The target is the outer membrane biogenesis protein BamB from Halolamina pelagica.

Target sequence: MTGGPVVADDLVVVRSYSTVRAFDTAGEQRWTVTVPEPDPQAIAISDEHVFIPAGDRLYAIDQGGAEAWRHQVDDGRVGTPTVAGDAVVFQDGEGGLTARAVTDGSERWTVTTEADGQPIVTAEALFQASRRGVVGCGEN

Starting minibinder sequence: SKFPSYSEAVSIVERLIRIYERKVEEAGGGERDEYEEILSAFRELLSNMRRMGPVIWDLMLELRRLNQ

The two are predicted to dock like this:
Amino acid sequence: MTGGPVVADDLVVVRSYSTVRAFDTAGEQRWTVTVPEPDPQAIAISDEHVFIPAGDRLYAIDQGGAEAWRHQVDDGRVGTPTVAGDAVVFQDGEGGLTARAVTDGSERWTVTTEADGQPIVTAEALFQASRRGVVGCGEN
Amino acid sequence: SKFPSYSEAVSIVERLIRIYERKVEEAGGGERDEYEEILSAFRELLSNMRRMGPVIWDLMLELRRLNQ
Repeated sequence: MTGGPVVADDLVVVRSYSTVRAFDTAGEQRWTVTVPEPDPQAIAISDEHVFIPAGDRLYAIDQGGAEAWRHQVDDGRVGTPTVAGDAVVFQDGEGGLTARAVTDGSERWTVTTEADGQPIVTAEALFQASRRGVVGCGEN
Repeated sequence: SKFPSYSEAVSIVERLIRIYERKVEEAGGGERDEYEEILSAFRELLSNMRRMGPVIWDLMLELRRLNQ
């Protein structure tokens, strides 16, 4: 199980069932949100947003607890998010692995598996892209 | 905000656990149930952080700095 860190210098975020709570490092609760999914998947934090998987959606919550954006998959469930640079990376249901901009959720890239199962090439290209922070799937 | 190292992050969560242990001990009624839920969540976080360990934690911080 992977996810981005959920402890920042000024914020710690935890979830219990469908409730996600954010605290300062002195223990004062900053906000609480309820998502529709009682999901054990990990959350991730960027400088500006908290990313919460909940069933077929990924919620991006700002530092004040308000929804900044959300992403909905067409088929399946959102996987555990990981923050890499200015992107959040997660399994986009049955649609493959996607990277979305932290700020507004716009797509940076998506890698899908062909029906005939060619994941090794895709996995290597994705690995190279994640190491360099640029799309490395051959085409821009 | 900046993200703490593994040892700093563990220290933060350990302190939060101590704070909420006291809140549970001192609370009555329904507030106690909520504090116990929060305490359980912090304990689970700490357990997950320790299972991850400092090497993986610090690599995830470096991933945030990719192309910076």

Every structure and binding outcome here is a computed prediction, with no experimental measurement behind it.

## Trial 1: Positions 16 and 66

Is the binder variant p.Leu16Ile + p.Leu66Met worth synthesizing for tighter binding?

Result: Probably not; predicted binding looks unchanged, so the starting design remains the parent sequence. In the binder's first helix, Leu16 touches target Val12 and Thr25, while Ile16 keeps Thr25 and trades Val12 for Gly27. In the binder's tail, Leu66 only grazes target Gly85, whereas Met66 reaches Ala129. Binder Leu61 loses target Pro5. These hydrophobic swaps seem to redistribute contacts without net benefit.

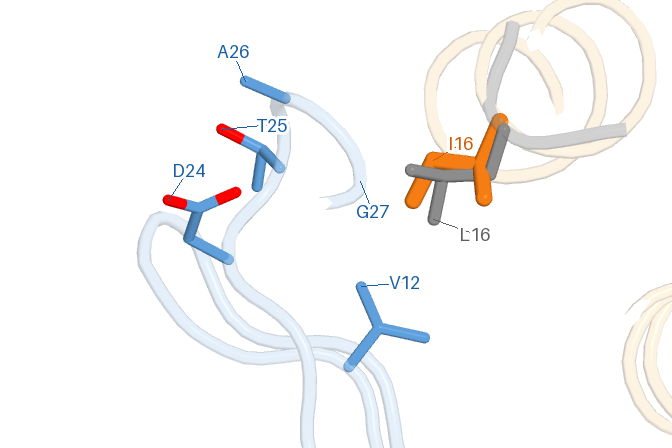
The p.Leu16Ile site, with the old side chain gray, the new one orange, and target residues including Val12, Thr25 and Gly27 blue. The close-ups each come from a single predicted structure, whose polar contacts are dashed; the text goes by what most predictions agree on, which may be fewer bonds.

## Trial 2: Position 2

Imagine a binder that differs from the parent sequence only by p.Lys2Arg. How would its affinity compare?

Result: Predicted affinity is comparable, and the substitution is not kept. Either residue in this N-terminal loop forms a backbone-to-backbone hydrogen bond with target Asp9, which needs no particular side chain. Arginine also rests against target Asp47 and hydrogen-bonds to its backbone, but these additions bring no evident gain.

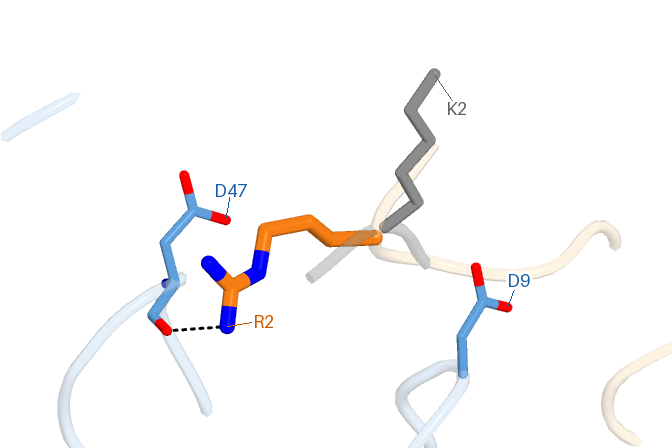
The p.Lys2Arg substitution beside target Asp9 and Asp47.

## Trial 3: Positions 4 and 57

How does p.Pro4Lys + p.Trp57Ile alter the interaction with the target?

Result: The predicted interaction is diminished, and the parent sequence stays. Binder Pro4 lies along target Val7, Ala8 and Asp9; Lys4 keeps only Val7 and adds a salt bridge to Asp10. In the binder's third helix, Trp57 covers target Pro5 and Val7, while the smaller Ile57 finds no lasting contact. The binder shifts, and its Ile12, Leu45 and Met60 lose target Val7, Val6 and Gly4, respectively. Lost nonpolar contact probably outweighs the new salt bridge, though either substitution could be responsible.

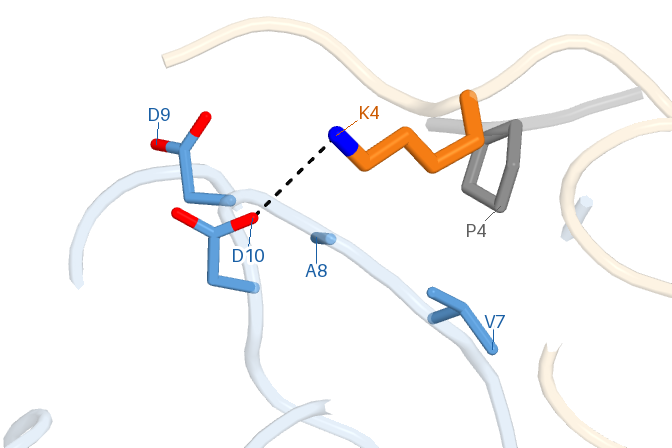
The p.Pro4Lys substitution with target Val7, Ala8, Asp9 and Asp10.

## Trial 4: Position 4

What's the binding verdict on p.Pro4Met?

Result: Unfavorable: predicted binding is weaker, so proline stays. Met4 retains target Val7 but gives up Ala8 and Asp9, as lysine does. Binder Ser1 gains target Asp47, but binder Ile12 and Trp57 lose target Val7, and binder Leu63 loses target Ala84. Proline's ring restricts the backbone and may hold this loop against the target in a way that flexible residues cannot.

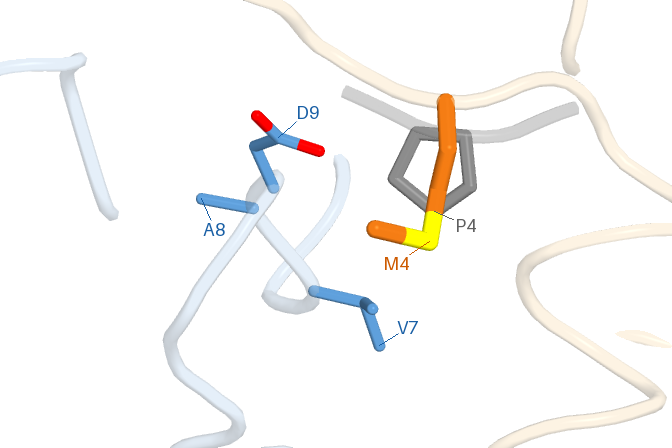
The p.Pro4Met substitution with target Val7, Ala8 and Asp9.

## Trial 5: Position 41

Is p.Ala41Ile worth making if the goal is tighter binding?

Result: No, it is predicted to bind worse and is set aside. Ala41, in the binder's second helix, sits against Val14 on a target strand, and so does isoleucine. Nearby, binder Glu37, Ile38 and Phe42 lose target Ser16, Arg21 and Val12, respectively. The branched side chain may wedge the helix away from the sheet. New contacts from binder Ile19 to target Ala26 and binder Leu63 to target Phe127 do not appear to compensate.

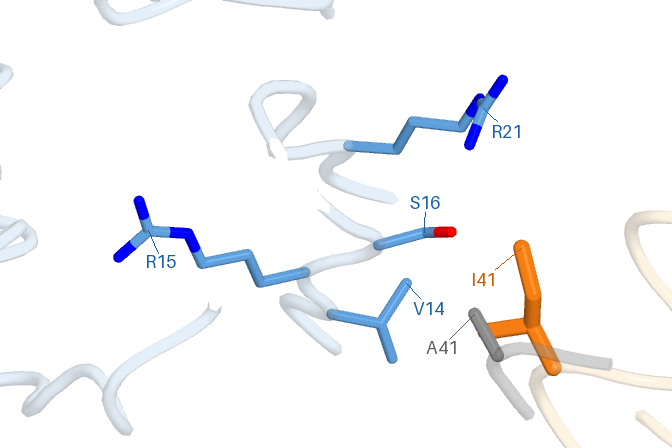
The p.Ala41Ile substitution among target Val14, Arg15, Ser16 and Arg21.

## Trial 6: Position 19

Suppose the only change is p.Ile19Trp. How would affinity compare with that of the parent sequence?

Result: Predicted affinity is far lower, and isoleucine stays. Ile19, in the binder's first helix, just brushes target Ala26. With tryptophan, the binder cannot be placed reliably on the target, so there are no new contacts to interpret. The large ring may not fit, but that is conjecture.

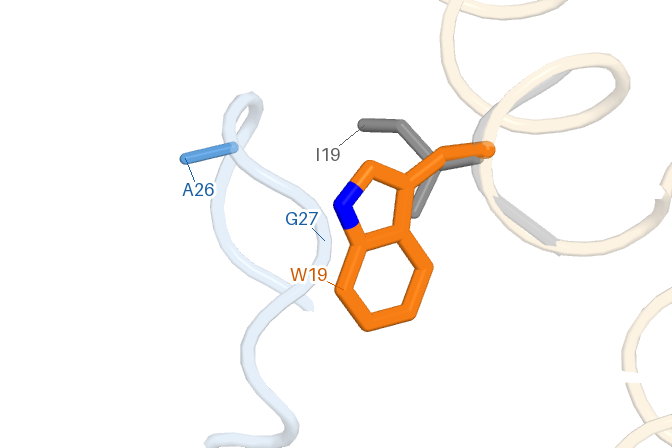
The p.Ile19Trp variant laid onto the parent's pose, near target Ala26 and Gly27.

## Trial 7: Position 64

What does p.Arg64Ile do to the interaction?

Result: It leaves the predicted interaction essentially unaltered and is not adopted. Arg64, in the binder's third helix, hydrogen-bonds to the backbones of target Pro5 and Ile45 and leans on Pro5 and Val83. Isoleucine preserves only the nonpolar contacts, and binder Phe42 loses target Val12. Arginine's hydrogen bonds therefore seem dispensable.

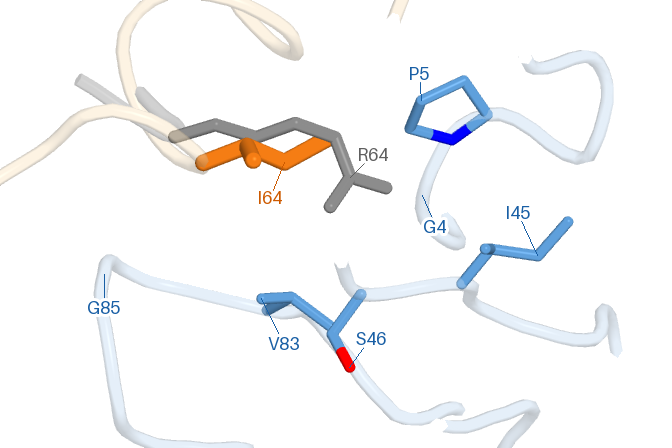
The p.Arg64Ile substitution near target Pro5, Ile45 and Val83.

## Trial 8: Positions 3 and 64

What's the verdict on p.Phe3Tyr + p.Arg64Tyr?

Result: Strongly unfavorable: predicted binding is much weaker, and neither is kept. Binder Phe3 nestles among target Ala8, Ile45, Ser46 and Asp47. Tyr3 instead touches target Pro5 and Ala8 and hydrogen-bonds to the Ile45 backbone. Tyr64 lies against target Val83 and Gly85, without arginine's links to Pro5 and Ile45.

Binder Lys2 gains a salt bridge to target Asp47 and binder Leu63 reaches target Phe127, but binder Pro4, Ile12 and Trp57 lose target Asp9, Val7 and Pro5, respectively. The tyrosines may crowd the same region; their separate effects are unknown.

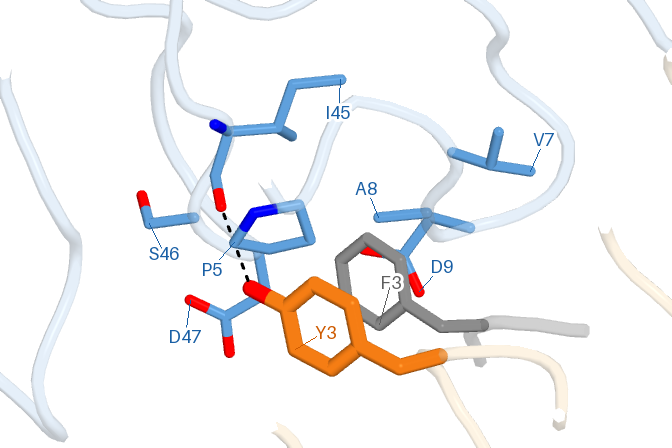
The p.Phe3Tyr substitution among target Pro5, Ala8, Ile45, Ser46 and Asp47.

## Trial 9: Positions 3 and 42

Would p.Phe3Tyr + p.Phe42Glu be worth synthesizing for higher affinity?

Result: No, it is expected to bind worse, so the parent sequence stands. In the binder's second helix, Phe42 covers target Val12, Val14 and Phe23, whereas Glu42 scarcely reaches Phe23. The binder adopts a different pose, with Tyr3 leaving target Ala8, Ser46 and Asp47 to touch Val6, Ala44 and Ile45, again bonding to the Ile45 backbone. A charge plausibly suits Phe42's hydrophobic patch poorly, but Tyr3 may share the blame.

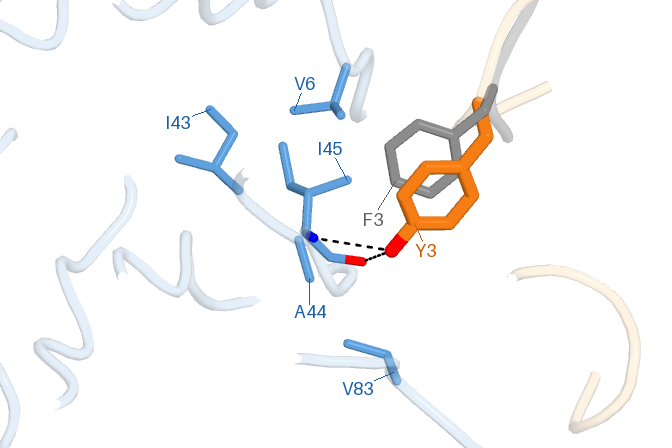
The p.Phe3Tyr site, with the old binder laid onto the new pose, near target Val6, Ala44 and Ile45.

## Trial 10: Positions 1 and 19

Picture the parent sequence carrying p.Ser1Gly + p.Ile19Arg. How would its affinity compare?

Result: Predicted affinity is lower, and both are dropped. The binder's first residue is marginal either way, skimming target Asp47 as serine and Asp9 as glycine. Arg19 goes well beyond isoleucine's faint contact: it touches target Ala26 and Gly27, hydrogen-bonds to the Ala26 backbone and forms a salt bridge with Glu28. However, binder Leu61 and Leu63 lose target Pro5 and Ala84, and binder Arg64 loses its hydrogen bond to Pro5. The local gains may come at the third helix's expense.

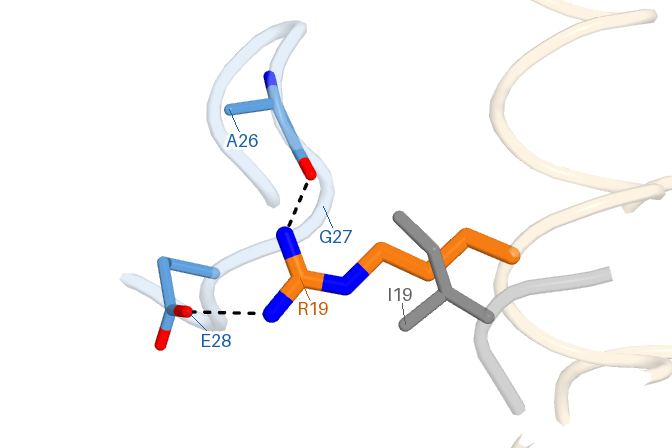
The p.Ile19Arg substitution beside target Ala26, Gly27 and Glu28.

## Trial 11: Position 60

How does p.Met60Gln change the interaction?

Result: The predicted interaction is enhanced, and this variant becomes the parent sequence. From the binder's third helix, both methionine and glutamine touch target Gly4 and Pro5, and binder Leu61 loses its Pro5 contact. These contacts do not explain the gain. One possibility is that a polar amide suits the accessible backbone of this glycine-rich target loop.

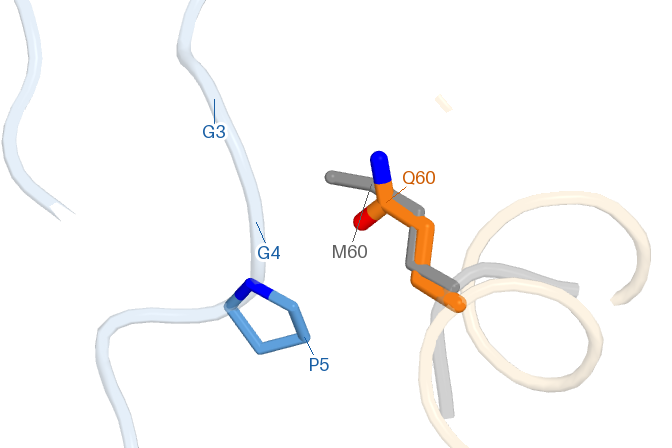
The p.Met60Gln substitution beside target Gly3, Gly4 and Pro5.

## Trial 12: Position 20

What's the binding verdict on p.Tyr20Ala?

Result: Strongly unfavorable: computed binding is far weaker, so tyrosine stays. Tyr20, in the binder's first helix, lies against target Phe23 and Gly27 and hydrogen-bonds to the Gly27 backbone. Alanine lacks both ring and hydroxyl and makes no stable contact. Farther away, binder Gln60 and Arg64 lose their packing against target Pro5, and Arg64 also leaves target Val83. Tyr20 probably helps seat the whole binder.

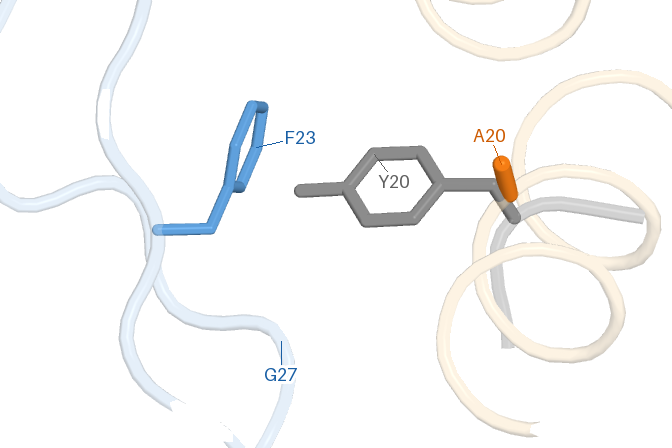
The p.Tyr20Ala substitution with target Phe23 and Gly27.

## Trial 13: Position 64

Is p.Arg64Asn worth synthesizing to tighten binding?

Result: Probably not; modelled binding is about the same, and the parent sequence stays. Asparagine exchanges arginine's contacts with target Pro5, Ile45 and Val83 for a hydrogen bond to the Gly85 backbone. Target Pro5 gains binder Phe3 while losing binder Trp57 and Gln60. The new arrangement appears to roughly balance the old.

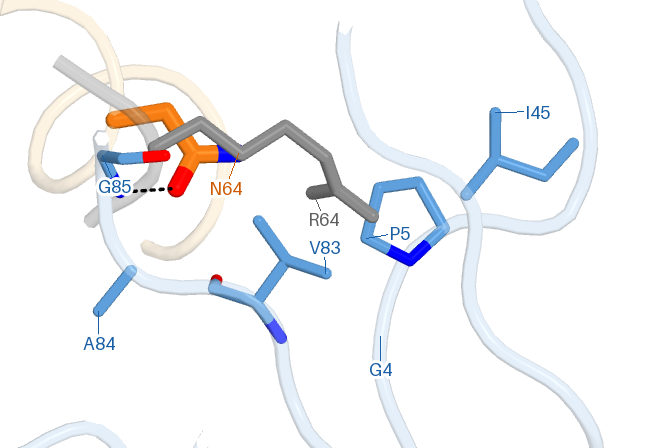
The p.Arg64Asn substitution near target Pro5, Ile45, Val83 and Gly85.

## Trial 14: Position 51

If p.Arg51Met is the only difference from the parent sequence, how does affinity compare?

Result: Predicted affinity is roughly unchanged, and the substitution is not retained. Arg51, in the binder's second helix, has only a glancing contact with target Met1, and methionine has no persistent one. This position probably contributes little to the interface.

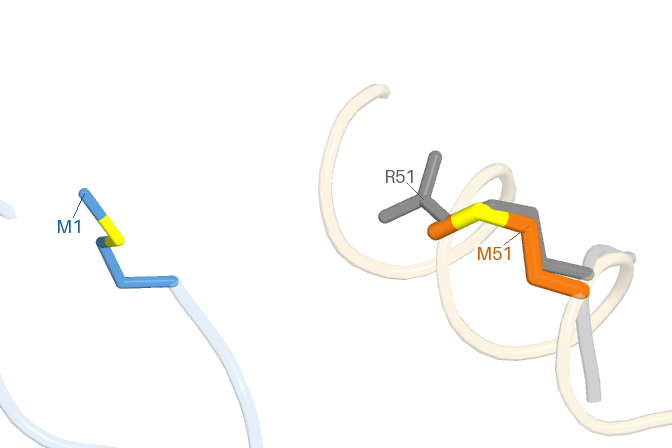
The p.Arg51Met substitution with target Met1.

## Trial 15: Position 64

How does p.Arg64Asp affect the interaction?

Result: The modelled interaction is diminished, and aspartate is not kept. Like asparagine, it replaces arginine's contacts with a hydrogen bond to the target Gly85 backbone, while binder Trp57 and Gln60 lose target Pro5. This time binder Leu63 also loses its backbone bond to Gly85, and binder Phe3 does not pick up Pro5. Since aspartate and asparagine are similar in size, the negative charge is the likely problem.

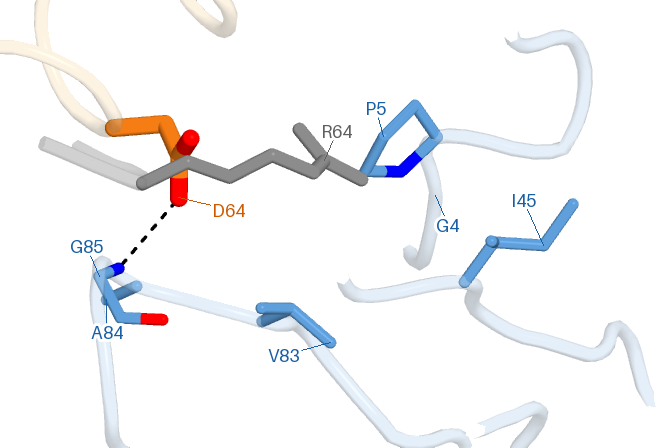
The p.Arg64Asp substitution near target Pro5, Val83, Ala84 and Gly85.

## Trial 16: Positions 37 and 64

What's the verdict on p.Glu37Gln + p.Arg64Leu?

Result: Indifferent: no real change in predicted binding, so neither carries forward. Glu37, in the binder's second helix, touches target Ser16 and forms a salt bridge with Arg21; neutral glutamine only skims both. Leu64, like isoleucine, keeps target Pro5 and Val83 without arginine's hydrogen bonds. Binder Ile12 loses target Val7, and binder Trp57 and Gln60 lose target Pro5. The salt bridge seems nonessential, although opposing effects could be cancelling.

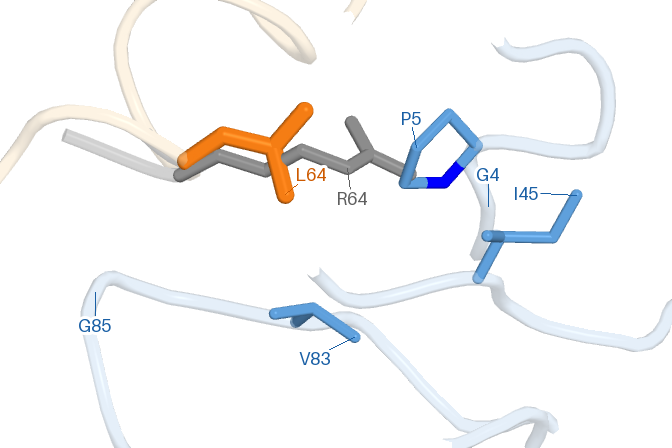
The p.Arg64Leu substitution near target Pro5, Ile45 and Val83.

## Trial 17: Positions 2 and 64

Is p.Lys2Arg + p.Arg64Ala worth making for tighter binding?

Result: Yes, likely worth it; predicted binding improves, and both join Gln60 in the parent sequence. Arg2 keeps the backbone bond to target Asp9 and the Asp47 contact that lysine makes in this background, adding a salt bridge to Asp10. Ala64 gives up arginine's hydrogen bonds but still touches target Pro5, and its backbone bonds to the backbones of target Val83 and Gly85. Binder Phe3 gains target Pro5, binder Trp57 trades Pro5 for Val6, and binder Ile12 loses target Val7.

A small side chain may let the backbones approach each other. Although p.Lys2Arg alone is neutral in an earlier parent sequence, alanine is not tested alone, so the credit belongs to the pair.

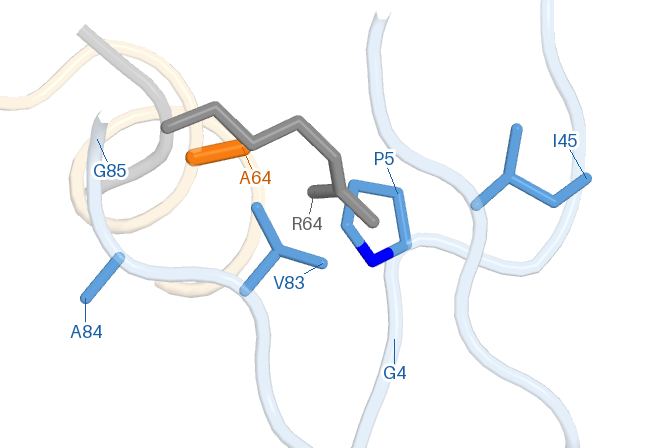
The p.Arg64Ala substitution near target Pro5, Val83, Ala84 and Gly85.

## Trial 18: Positions 27 and 49

Imagine adding p.Ala27Ser + p.Met49Leu to the parent sequence. How would affinity compare?

Result: Predicted affinity is comparable, and neither is adopted. Binder position 27 lies in a loop and makes no sustained target contact as either residue. In the binder's second helix, Met49 rests on target Val7, whereas the shorter leucine only grazes Val6 and Val7. Binder Trp57 also loses target Val6. These contacts appear to matter little here.

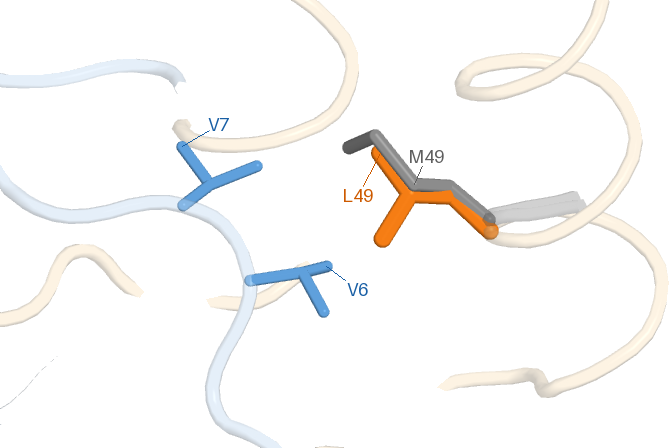
The p.Met49Leu substitution beside target Val6 and Val7.

## What the predictions favor

The best design comes from trial 17 and carries p.Lys2Arg + p.Met60Gln + p.Arg64Ala. It is predicted to bind far better than the starting design, with a confidently modelled interface.

Final sequence: SRFPSYSEAVSIVERLIRIYERKVEEAGGGERDEYEEILSAFRELLSNMRRMGPVIWDLQLELARLNQ

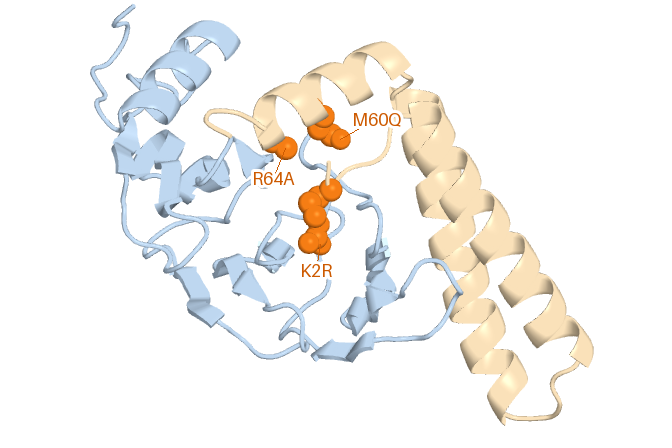
The whole final complex, with the target pale blue, the binder pale orange and the side chains that differ from the start as orange spheres.

The predictions favor a hydrophobic binder face edged with hydrogen bonds to the target's backbone. Binder Tyr20 is the clearest anchor, offering a ring to target Phe23 and a hydrogen bond to Gly27. Binder Leu16, Ile38, Phe42 and Leu45 cover the target's Val12, Val14 and Phe23 patch, with a small alanine preferred at binder position 41. Along the target loop from Pro5 to Asp9, the binder does best with rigid Pro4 and aromatic Phe3 and Trp57, though the evidence for Phe3, Phe42 and Trp57 comes only from paired substitutions.

At the edges, the predictions favor binder Gln60, which in the final model hydrogen-bonds to the target Gly3 backbone. They also favor small Ala64 beside target Val83 and Gly85, together with positive Arg2 near target Asp10 and Asp47. Binder Glu34 and Glu37 pair with target Arg21, although Glu37 appears replaceable.

The predictions disfavor removing Tyr20's ring, replacing Pro4 with a flexible residue, and placing isoleucine at binder position 41, tryptophan at 19 or aspartate at 64. Combinations containing Tyr3, Arg19, Glu42, Ile57 or Tyr64 also fare worse. An added local contact often accompanies losses elsewhere, so each substitution is best judged across the whole interface.